The target is a secretion system C-terminal sorting domain-containing protein from Bacteroidota, possibly just one domain of it. The site is a patch of beta strands and adjoining loops, with aromatic and aliphatic side chains set among polar ones.

Target sequence: MDKHLTVYPISTGDQLNVFATEELSCIRVMDMGGNVLTTTDNLHGKHDTMDIGSLPSATYIVEVTFQDKRTCRSVFVKM

The starting design, a helical minibinder of 77 residues: SEELSDAEEISYFFKLLYALVEGNISDKEMEELQIHARRLQLKSAKDPKLAKKLRKKFEKIAKSGDEEALKKVVEEN

Predicted structure:
Amino acid sequence: MDKHLTVYPISTGDQLNVFATEELSCIRVMDMGGNVLTTTDNLHGKHDTMDIGSLPSATYIVEVTFQDKRTCRSVFVKM
Amino acid sequence: SEELSDAEEISYFFKLLYALVEGNISDKEMEELQIHARRLQLKSAKDPKLAKKLRKKFEKIAKSGDEEALKKVVEEN
Repeated sequence: MDKHLTVYPISTGDQLNVFATEELSCIRVMDMGGNVLTTTDNLHGKHDTMDIGSLPSATYIVEVTFQDKRTCRSVFVKM
Repeated sequence: SEELSDAEEISYFFKLLYALVEGNISDKEMEELQIHARRLQLKSAKDPKLAKKLRKKFEKIAKSGDEEALKKVVEEN
């Protein structure tokens, strides 16, 4: 692995785009209290798009699970 | 930051995303990715045409689902 395991969420409008250095399996979006708000399973590839239009403007946690079962967390702001 | 046009900033931003996915992004480039991601987020909140342009580019990449799709988006601007 040329880089450490990394996930990079990019939020624009009602869309969250998640890019990663490893193959994705699952993405979970959580509020700052740790409550899971939405989950997308059965992913493949190093990128996925999620609709976050129902979420109020706030800071959220995104947790990804990779195909090898490792996990990584990051933070994003929905404007 | 730098005085880039929106088109130039978007092009550079997707080039940085390509470097990330390819596994060849430097620490300096990662920092720049964060800067430009935030700037484009803020600009798109105020500019529906920019928001639509970014959404279409991301959807194109997601539809194809690999680094070749990301490369094409970089090349197209």

All structures and outcomes here are computed rather than measured, so real binding may differ. Each step mutates the best binder so far, the incumbent, and is judged against it. Mutations carry forward only when a variant becomes the incumbent.

## Step 1: Positions 13, 20, 26 and 70

In helix 1, Phe13 rests on target Ile10 and Leu20 on target Thr21. Loop residue Ser26 grazes target Lys3, and Leu70 in helix 4 grazes target Phe19. What does Phe13Leu + Leu20Thr + Ser26Ala + Leu70Arg do?

Prediction: The variant is a poorer predicted binder, with no reliable placement on the target. Shrinking two hydrophobic contact residues may be responsible.

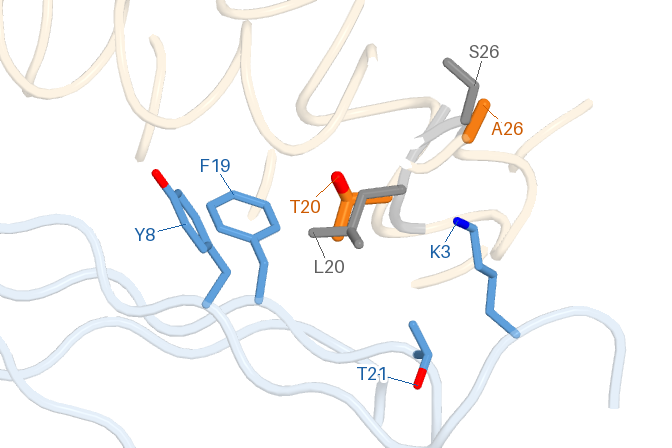
Leu20Thr and Ser26Ala overlaid on the earlier pose near target Lys3 and Thr21, with old side chains gray, new ones orange and target residues blue. The close-ups each come from a single predicted structure, whose polar contacts are dashed; the text goes by what most predictions agree on, which may be fewer bonds.

## Step 2: Positions 13 and 62

Phe13 lies against target Ile10, while Ala62 in helix 3 just reaches target His47 and Thr49. How does Phe13Tyr + Ala62Leu fare?

Prediction: The pair is predicted to be damaging, and the binding pose becomes uncertain. A hydroxyl beside a nonpolar contact, or extra bulk at 62, could be the cause.

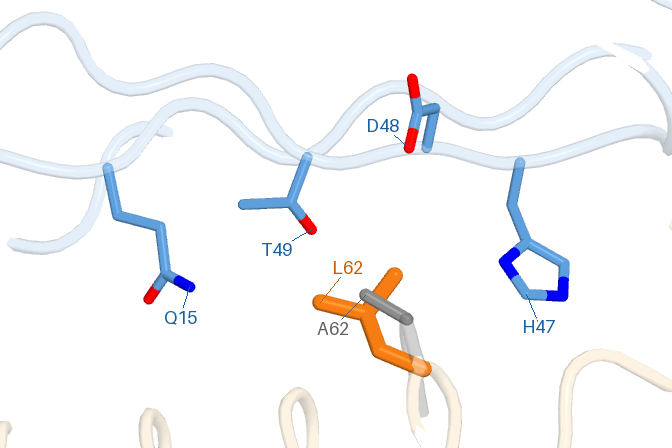
Ala62Leu beside target His47, Asp48 and Thr49.

## Step 3: Positions 21 and 54

Val21 in helix 1 touches target Lys46 and makes a backbone hydrogen bond to it. Leu54 in helix 3 brushes target Thr12. What follows from Val21Thr + Leu54Ser?

Prediction: This design is far less likely to bind, by the model. No clear pose emerges, perhaps because the polar replacements weaken packing at the interface or between helices.

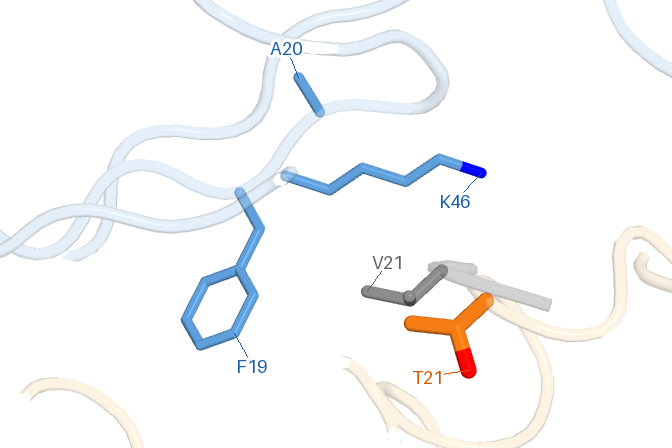
Val21Thr overlaid on the earlier pose near target Phe19 and Lys46.

## Step 4: Positions 38 and 42

On helix 2, Arg38 skims target Val77 and Leu42 meets target Met79. What about Arg38Lys + Leu42Ile?

Prediction: The pair is predicted to be tolerated, with little change, so the incumbent stays. Lys38 has no lasting target contact, while Ile42 still meets target Met79. Preserving charge and hydrophobicity probably suffices here.

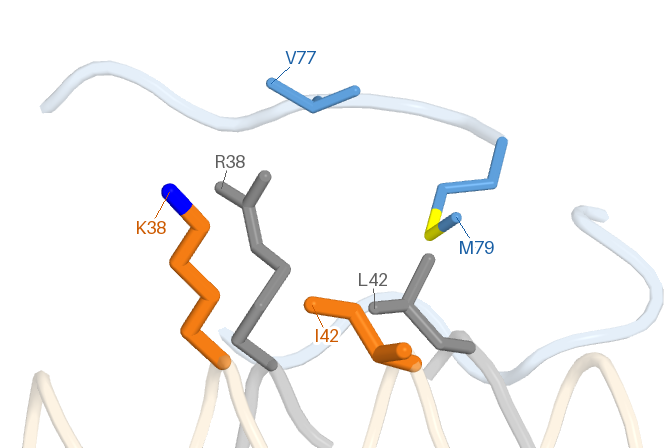
Arg38Lys and Leu42Ile with target Val77 and Met79.

## Step 5: Positions 20 and 55

Leu20 sits against target Thr21, and Arg55 in helix 3 only grazes target Gln15. What happens with Leu20Phe + Arg55His?

Prediction: The result is a far better predicted binder and becomes the incumbent. Phe20 spreads across target Leu5, Thr6, Val7, Tyr8, Phe19, Ala20 and Thr21. His55 hydrogen-bonds to both the backbone and side chain of target Thr12, and nestles against that residue and target Gln15.

Elsewhere, binder Met30 reaches target Tyr8, binder Glu59 hydrogen-bonds to target Gln15, and binder Glu67 forms a salt bridge with target Lys46, though binder Val21 loses its backbone bond. The flat phenyl ring plausibly covers the strands better than leucine, while compact histidine suits the polar patch. Either mutation, or both, could drive the gain.

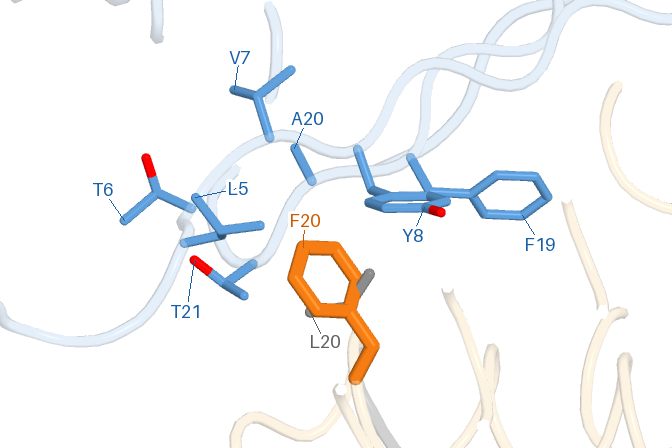
Leu20Phe among target Leu5 to Tyr8 and Phe19 to Thr21.

## Step 6: Positions 30, 41, 61 and 62

In helix 2, Met30 contacts target Tyr8, and Gln41 hydrogen-bonds to the target backbone at Ser11 and Val77. In helix 3, Ile61 leans on target His47, which Ala62 brushes. What does Met30Phe + Gln41Asp + Ile61Val + Ala62Leu bring?

Prediction: The set is predicted to be severely damaging. The pose shifts, putting Phe30 on target Lys3, Val61 on target Phe19 and Leu62 on target Asn17, His47 and Asp48. Asp41 still bonds to target Ser11, but binder Phe13 and Leu17 both leave target Ile10, a hydrophobic loss that may outweigh the new contacts.

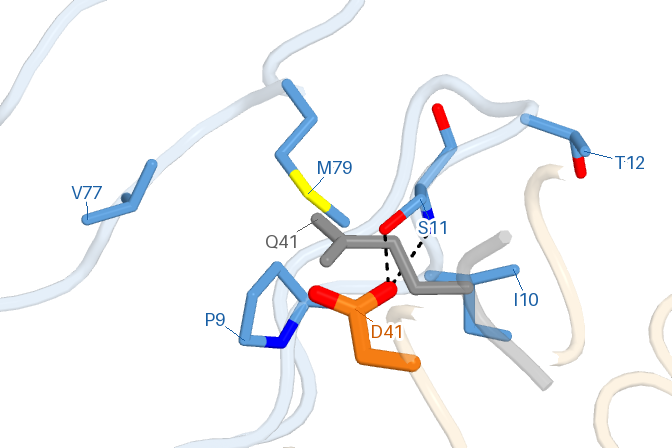
Gln41Asp near target Ser11, Val77 and Met79.

## Step 7: Positions 20 and 34

Phe20 spans the target strands around Tyr8 and Phe19, and Gln34 in helix 2 also touches target Tyr8. How does Phe20Trp + Gln34Val compare?

Prediction: By the model, it is much less likely to bind. There is no dependable pose to inspect, but tryptophan may be too large for the space phenylalanine fills, and valine is a weaker helix former than glutamine.

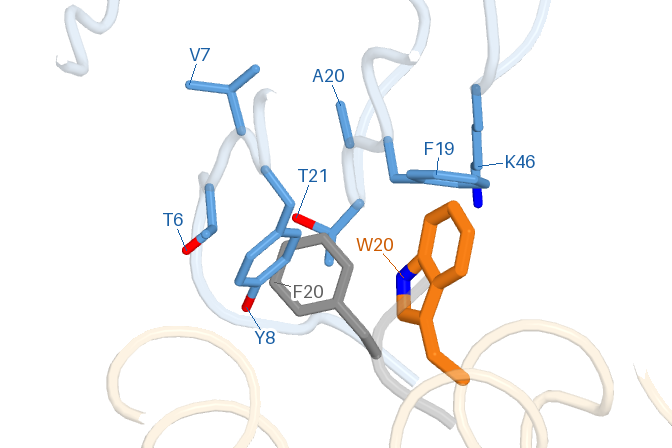
Phe20Trp with target Tyr8, Phe19 and Thr21.

## Step 8: Positions 41, 44, 55 and 62

Gln41 bonds to the target backbone and His55 to target Thr12. Ser44 in helix 2 skims target Thr12 and Gly13, as Ala62 does target His47. What comes of Gln41Phe + Ser44Tyr + His55Tyr + Ala62Tyr?

Prediction: This is a far poorer predicted binder, without a trustworthy pose. The large aromatics probably sacrifice hydrogen bonds and crowd a polar surface.

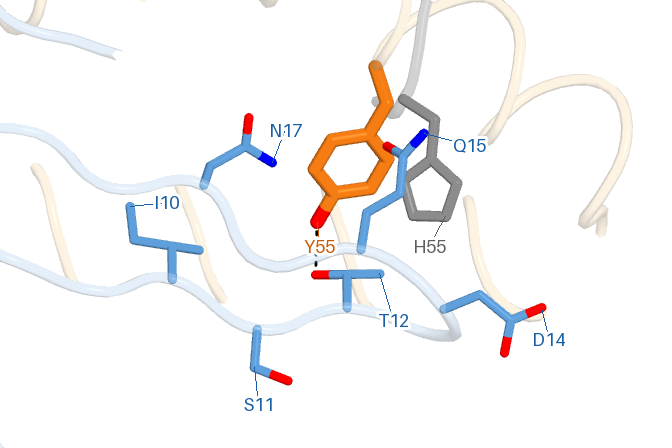
His55Tyr near target Thr12 and Gln15.

## Step 9: Positions 21 and 58

Val21 contacts target Phe19 and Lys46, while Phe58 in helix 3 covers target Asn17 and Phe19. What is the effect of Val21Tyr + Phe58Leu?

Prediction: The mutations are predicted to be strongly damaging, leaving the binder's placement unresolved. Adding a ring at one position and removing one at the other may spoil the fit around target Phe19.

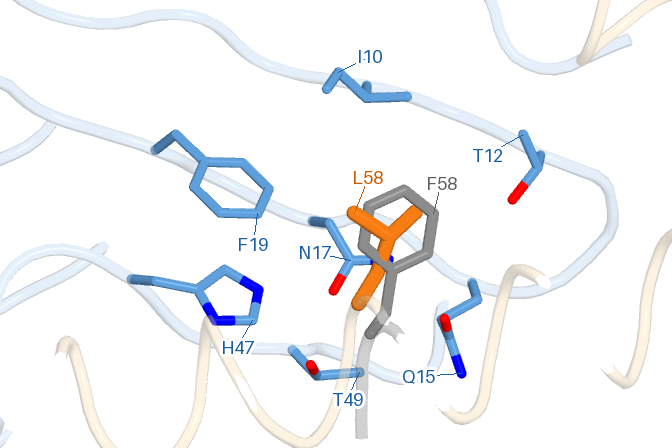
Phe58Leu overlaid on the earlier pose beside target Asn17 and Phe19.

## Step 10: Positions 17 and 21

Leu17 in helix 1 bridges target Ile10 and Phe19, and Val21, a turn away, also touches that ring. Where does Leu17Val + Val21Ser lead?

Prediction: The variant is far less likely to bind, by the model, and has no convincing pose. Shorter side chains would likely leave this hydrophobic patch poorly covered.

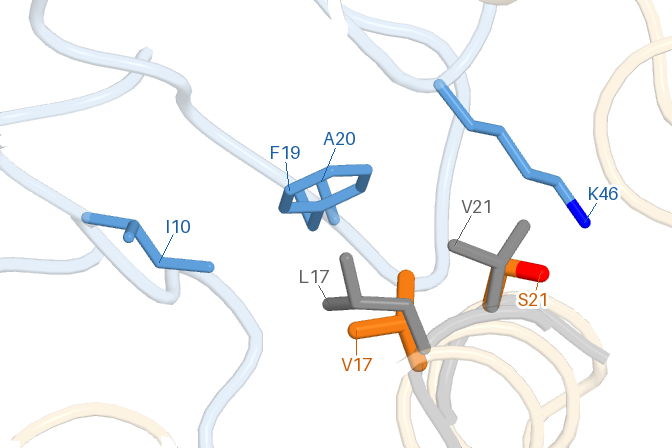
Leu17Val and Val21Ser facing target Ile10, Phe19 and Lys46.

## Step 11: Positions 17, 42, 58 and 62

Leu17 and Phe58 share target Phe19, with Leu17 also on target Ile10. Leu42 meets target Met79, and Ala62 grazes target His47. What about Leu17Ile + Leu42Ile + Phe58Leu + Ala62Tyr?

Prediction: A much poorer predicted binder results. Ile42 and Leu58 keep their partners, Tyr62 reaches target Asp48, and Ile17 loses target Ile10. That loss, the missing ring at 58 or the bulk at 62 could be to blame. Ile42 is less suspect, given step 4.

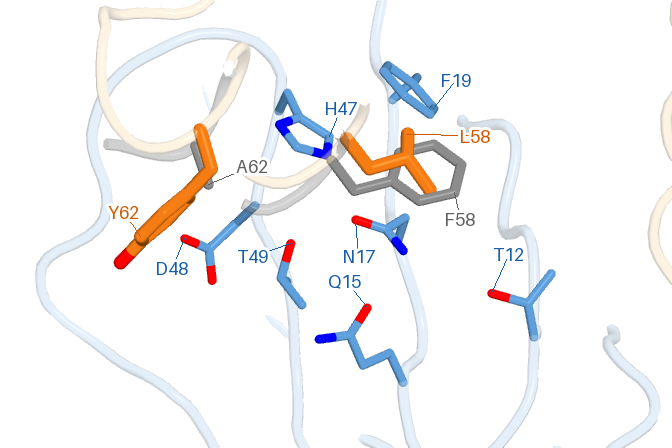
Phe58Leu and Ala62Tyr near target Asn17, Phe19 and Asp48.

## Step 12: Positions 13, 34, 58 and 59

Phe13 touches target Ile10, Gln34 lies on target Tyr8, and Phe58 covers target Asn17 and Phe19. Its helix 3 neighbour Glu59 hydrogen-bonds to target Gln15. How does Phe13Val + Gln34Ser + Phe58Tyr + Glu59Arg perform?

Prediction: Together these are predicted to be highly damaging. Val13 and Arg59 disengage, and Ser34 scarcely reaches target Tyr8. Tyr58 adds target His47, apparently too little to compensate.

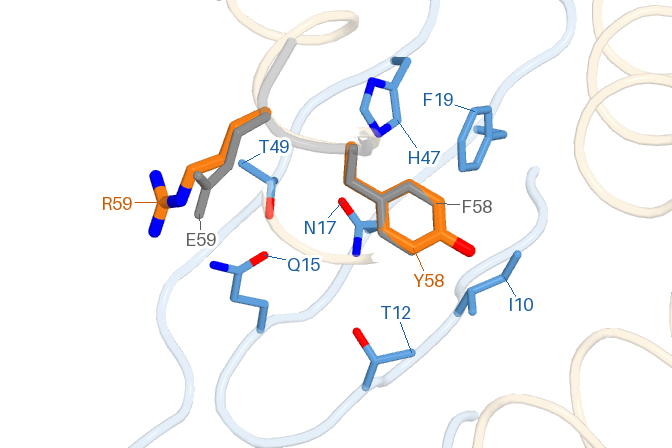
Phe58Tyr and Glu59Arg with target Gln15, Asn17, Phe19 and His47.

## Step 13: Positions 19, 37, 66 and 70

Ala37 in helix 2 touches target Tyr8, and Leu70 now rests on target Phe19. Ala19 in helix 1 and Asp66 in a loop have no regular target partner. What does Ala19Leu + Ala37Lys + Asp66Ala + Leu70Trp do?

Prediction: The combination is predicted to be advantageous, giving a new incumbent. Lys37 lies against target Tyr8 and Ile10, Trp70 keeps target Phe19, and Leu19 and Ala66 stay off the interface. Binder Leu17 gains target Tyr8, binder Gln34 hydrogen-bonds to it, and binder Phe58 regains target Ile10. The bond to target Val77 and the salt bridge to target Lys46 disappear.

Lysine's long hydrocarbon stem and tryptophan's broad ring may bury more nonpolar surface, although no single mutation can be credited.

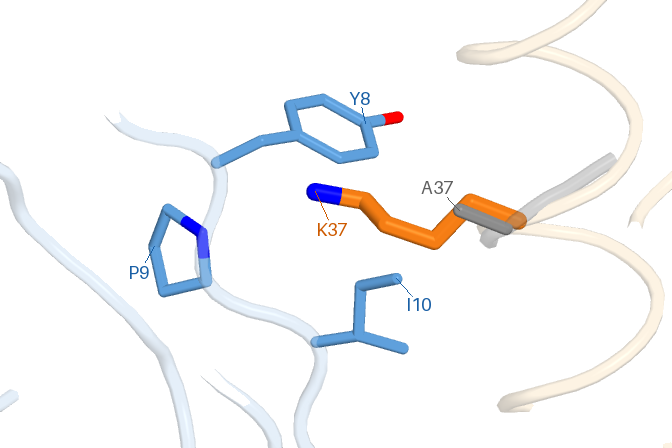
Ala37Lys beside target Tyr8, Pro9 and Ile10.

## Step 14: Positions 3 and 34

Glu3, in the binder's opening loop, makes no consistent target contact. Gln34 both leans on and hydrogen-bonds to target Tyr8. What happens with Glu3Phe + Gln34Glu?

Prediction: This variant is more likely to bind, by the model, and takes over as incumbent. Glu34 keeps the hydrogen bond but not the packing, and Phe3 finds no target partner. A carboxylate may accept that bond more strongly, but the contacts do not clearly explain the gain.

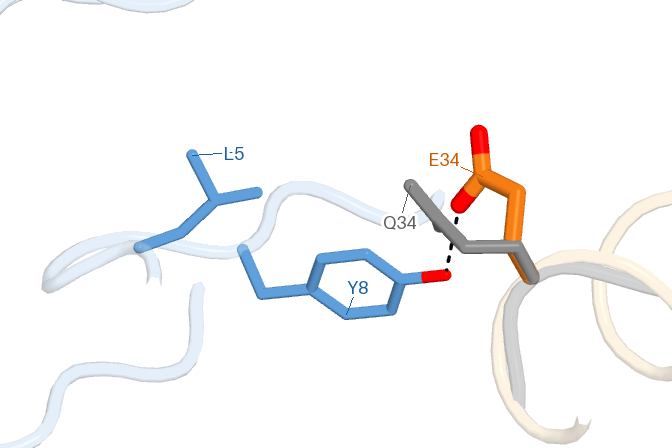
Gln34Glu with target Leu5 and Tyr8.

## Step 15: Positions 27 and 41

Along helix 2, Asp27 hydrogen-bonds to target His4 and Gln41 to the backbone of target Ser11. What follows from Asp27Arg + Gln41Thr?

Prediction: The changes are predicted to be tolerated, roughly matching the incumbent, which stays. Both bonds vanish, but Thr41 settles against target Thr12 and binder Glu34 against target Tyr8, possibly offsetting the loss.

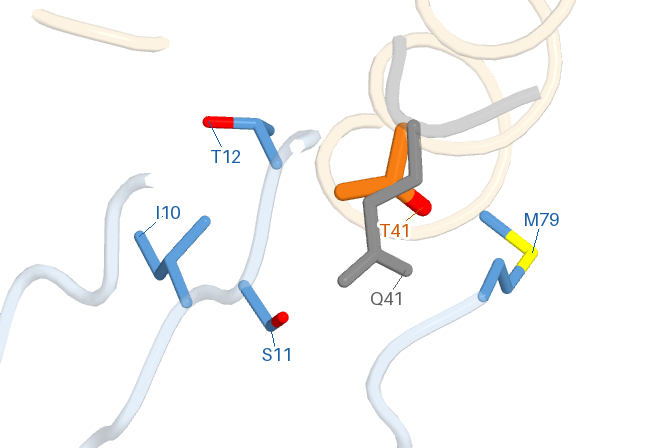
Gln41Thr near target Ser11 and Thr12.

## Step 16: Positions 41 and 59

Gln41 bonds to the backbone of target Ser11, and Glu59 to target Gln15. How does Gln41Met + Glu59Ser fare?

Prediction: It makes a far poorer predicted binder. Met41 touches target Ser11 without bonding, and Ser59 hardly reaches target Gln15. Since step 15 gives up the bond at 41 without evident harm, suspicion falls on shortening Glu59, though methionine may also fit badly.

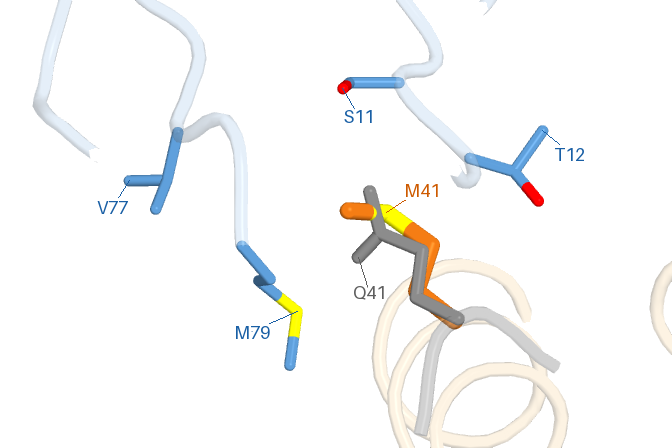
Gln41Met near target Ser11, Thr12 and Met79.

## Step 17: Positions 27 and 55

Asp27 hydrogen-bonds to target His4, while His55 bonds to target Thr12 and touches target Gln15. What is the effect of Asp27Ser + His55Gln?

Prediction: By the model, the design is much less likely to bind. Ser27 disengages, and Gln55 retains only target Gln15. Losing the bonds to target Thr12 is the likelier cause, because Asp27 appears replaceable in step 15.

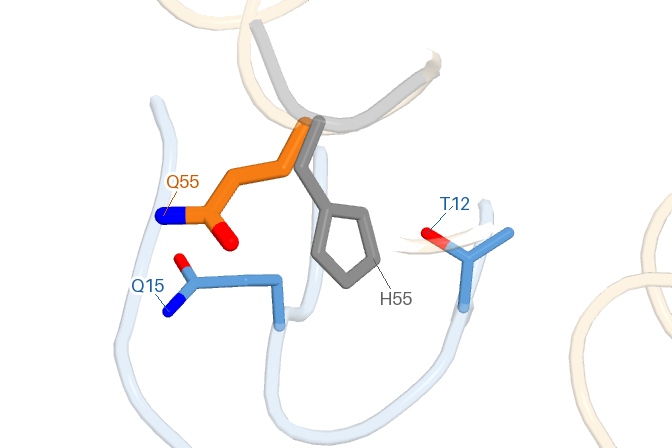
His55Gln with target Thr12 and Gln15.

## Step 18: Positions 20 and 62

Phe20 covers target Leu5 to Tyr8 and Phe19 to Thr21, and Ala62 now makes a backbone hydrogen bond to target His47. What does Phe20Leu + Ala62Arg bring?

Prediction: The pair is predicted to be very damaging. Leu20 misses target Leu5, Val7 and Tyr8, while Arg62 trades the bond for contact with target Thr49. The pose shifts, taking binder Phe13 and Leu17 off target Ile10. This suggests the ring at 20 holds helix 1 in place, though arginine may contribute to the shift.

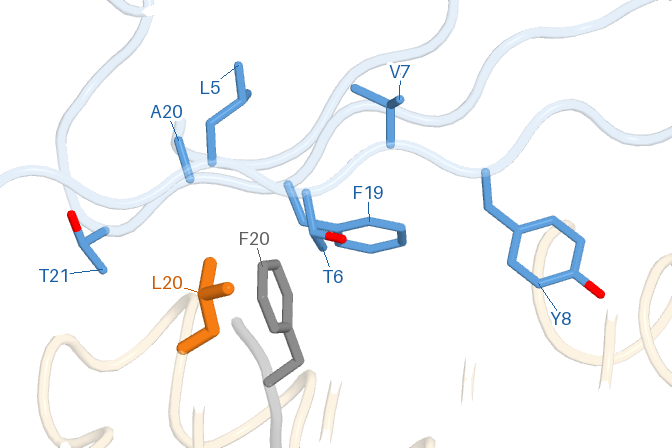
Phe20Leu among target Leu5 to Tyr8 and Phe19 to Thr21.

## What this target wants

The best design comes from step 14 and is a far better predicted binder than the start, with a confidently modelled interface. It carries Glu3Phe + Ala19Leu + Leu20Phe + Gln34Glu + Ala37Lys + Arg55His + Asp66Ala + Leu70Trp.

Final sequence: SEFLSDAEEISYFFKLLYLFVEGNISDKEMEELEIHKRRLQLKSAKDPKLAKKLHKKFEKIAKSGAEEAWKKVVEEN

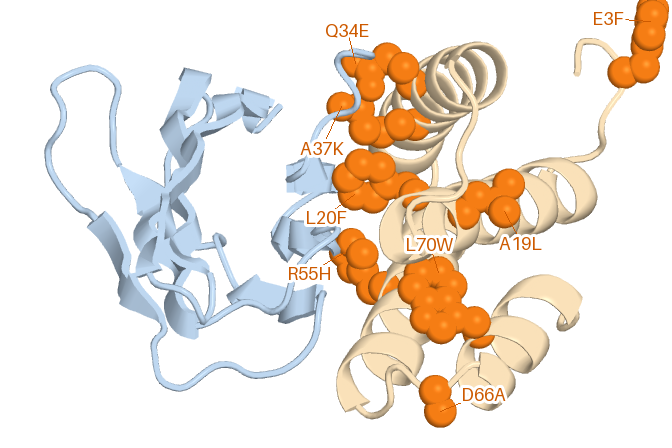
The final complex, with the target pale blue, the binder pale orange and side chains that differ from the start as orange spheres.

The predictions favor a closely fitted hydrophobic cover over target Tyr8, Ile10 and Phe19. On the binder, that means phenylalanine at 13, 20 and 58, with aliphatic Leu17 and Val21, supported by the stem of Lys37 and the ring of Trp70. Around this core they favor hydrogen bonds: His55 to target Thr12, Glu59 to target Gln15 and Glu34 to target Tyr8. Binder positions 27, 38, 41 and 42 allow some substitutions.

Because mutations always come in groups, rules for single positions remain inferences. Still, the predictions argue against shrinking the hydrophobic core residues or making them polar, exchanging Phe20 for leucine or tryptophan, replacing His55 or Glu59, and putting a bulky side chain in place of Ala62.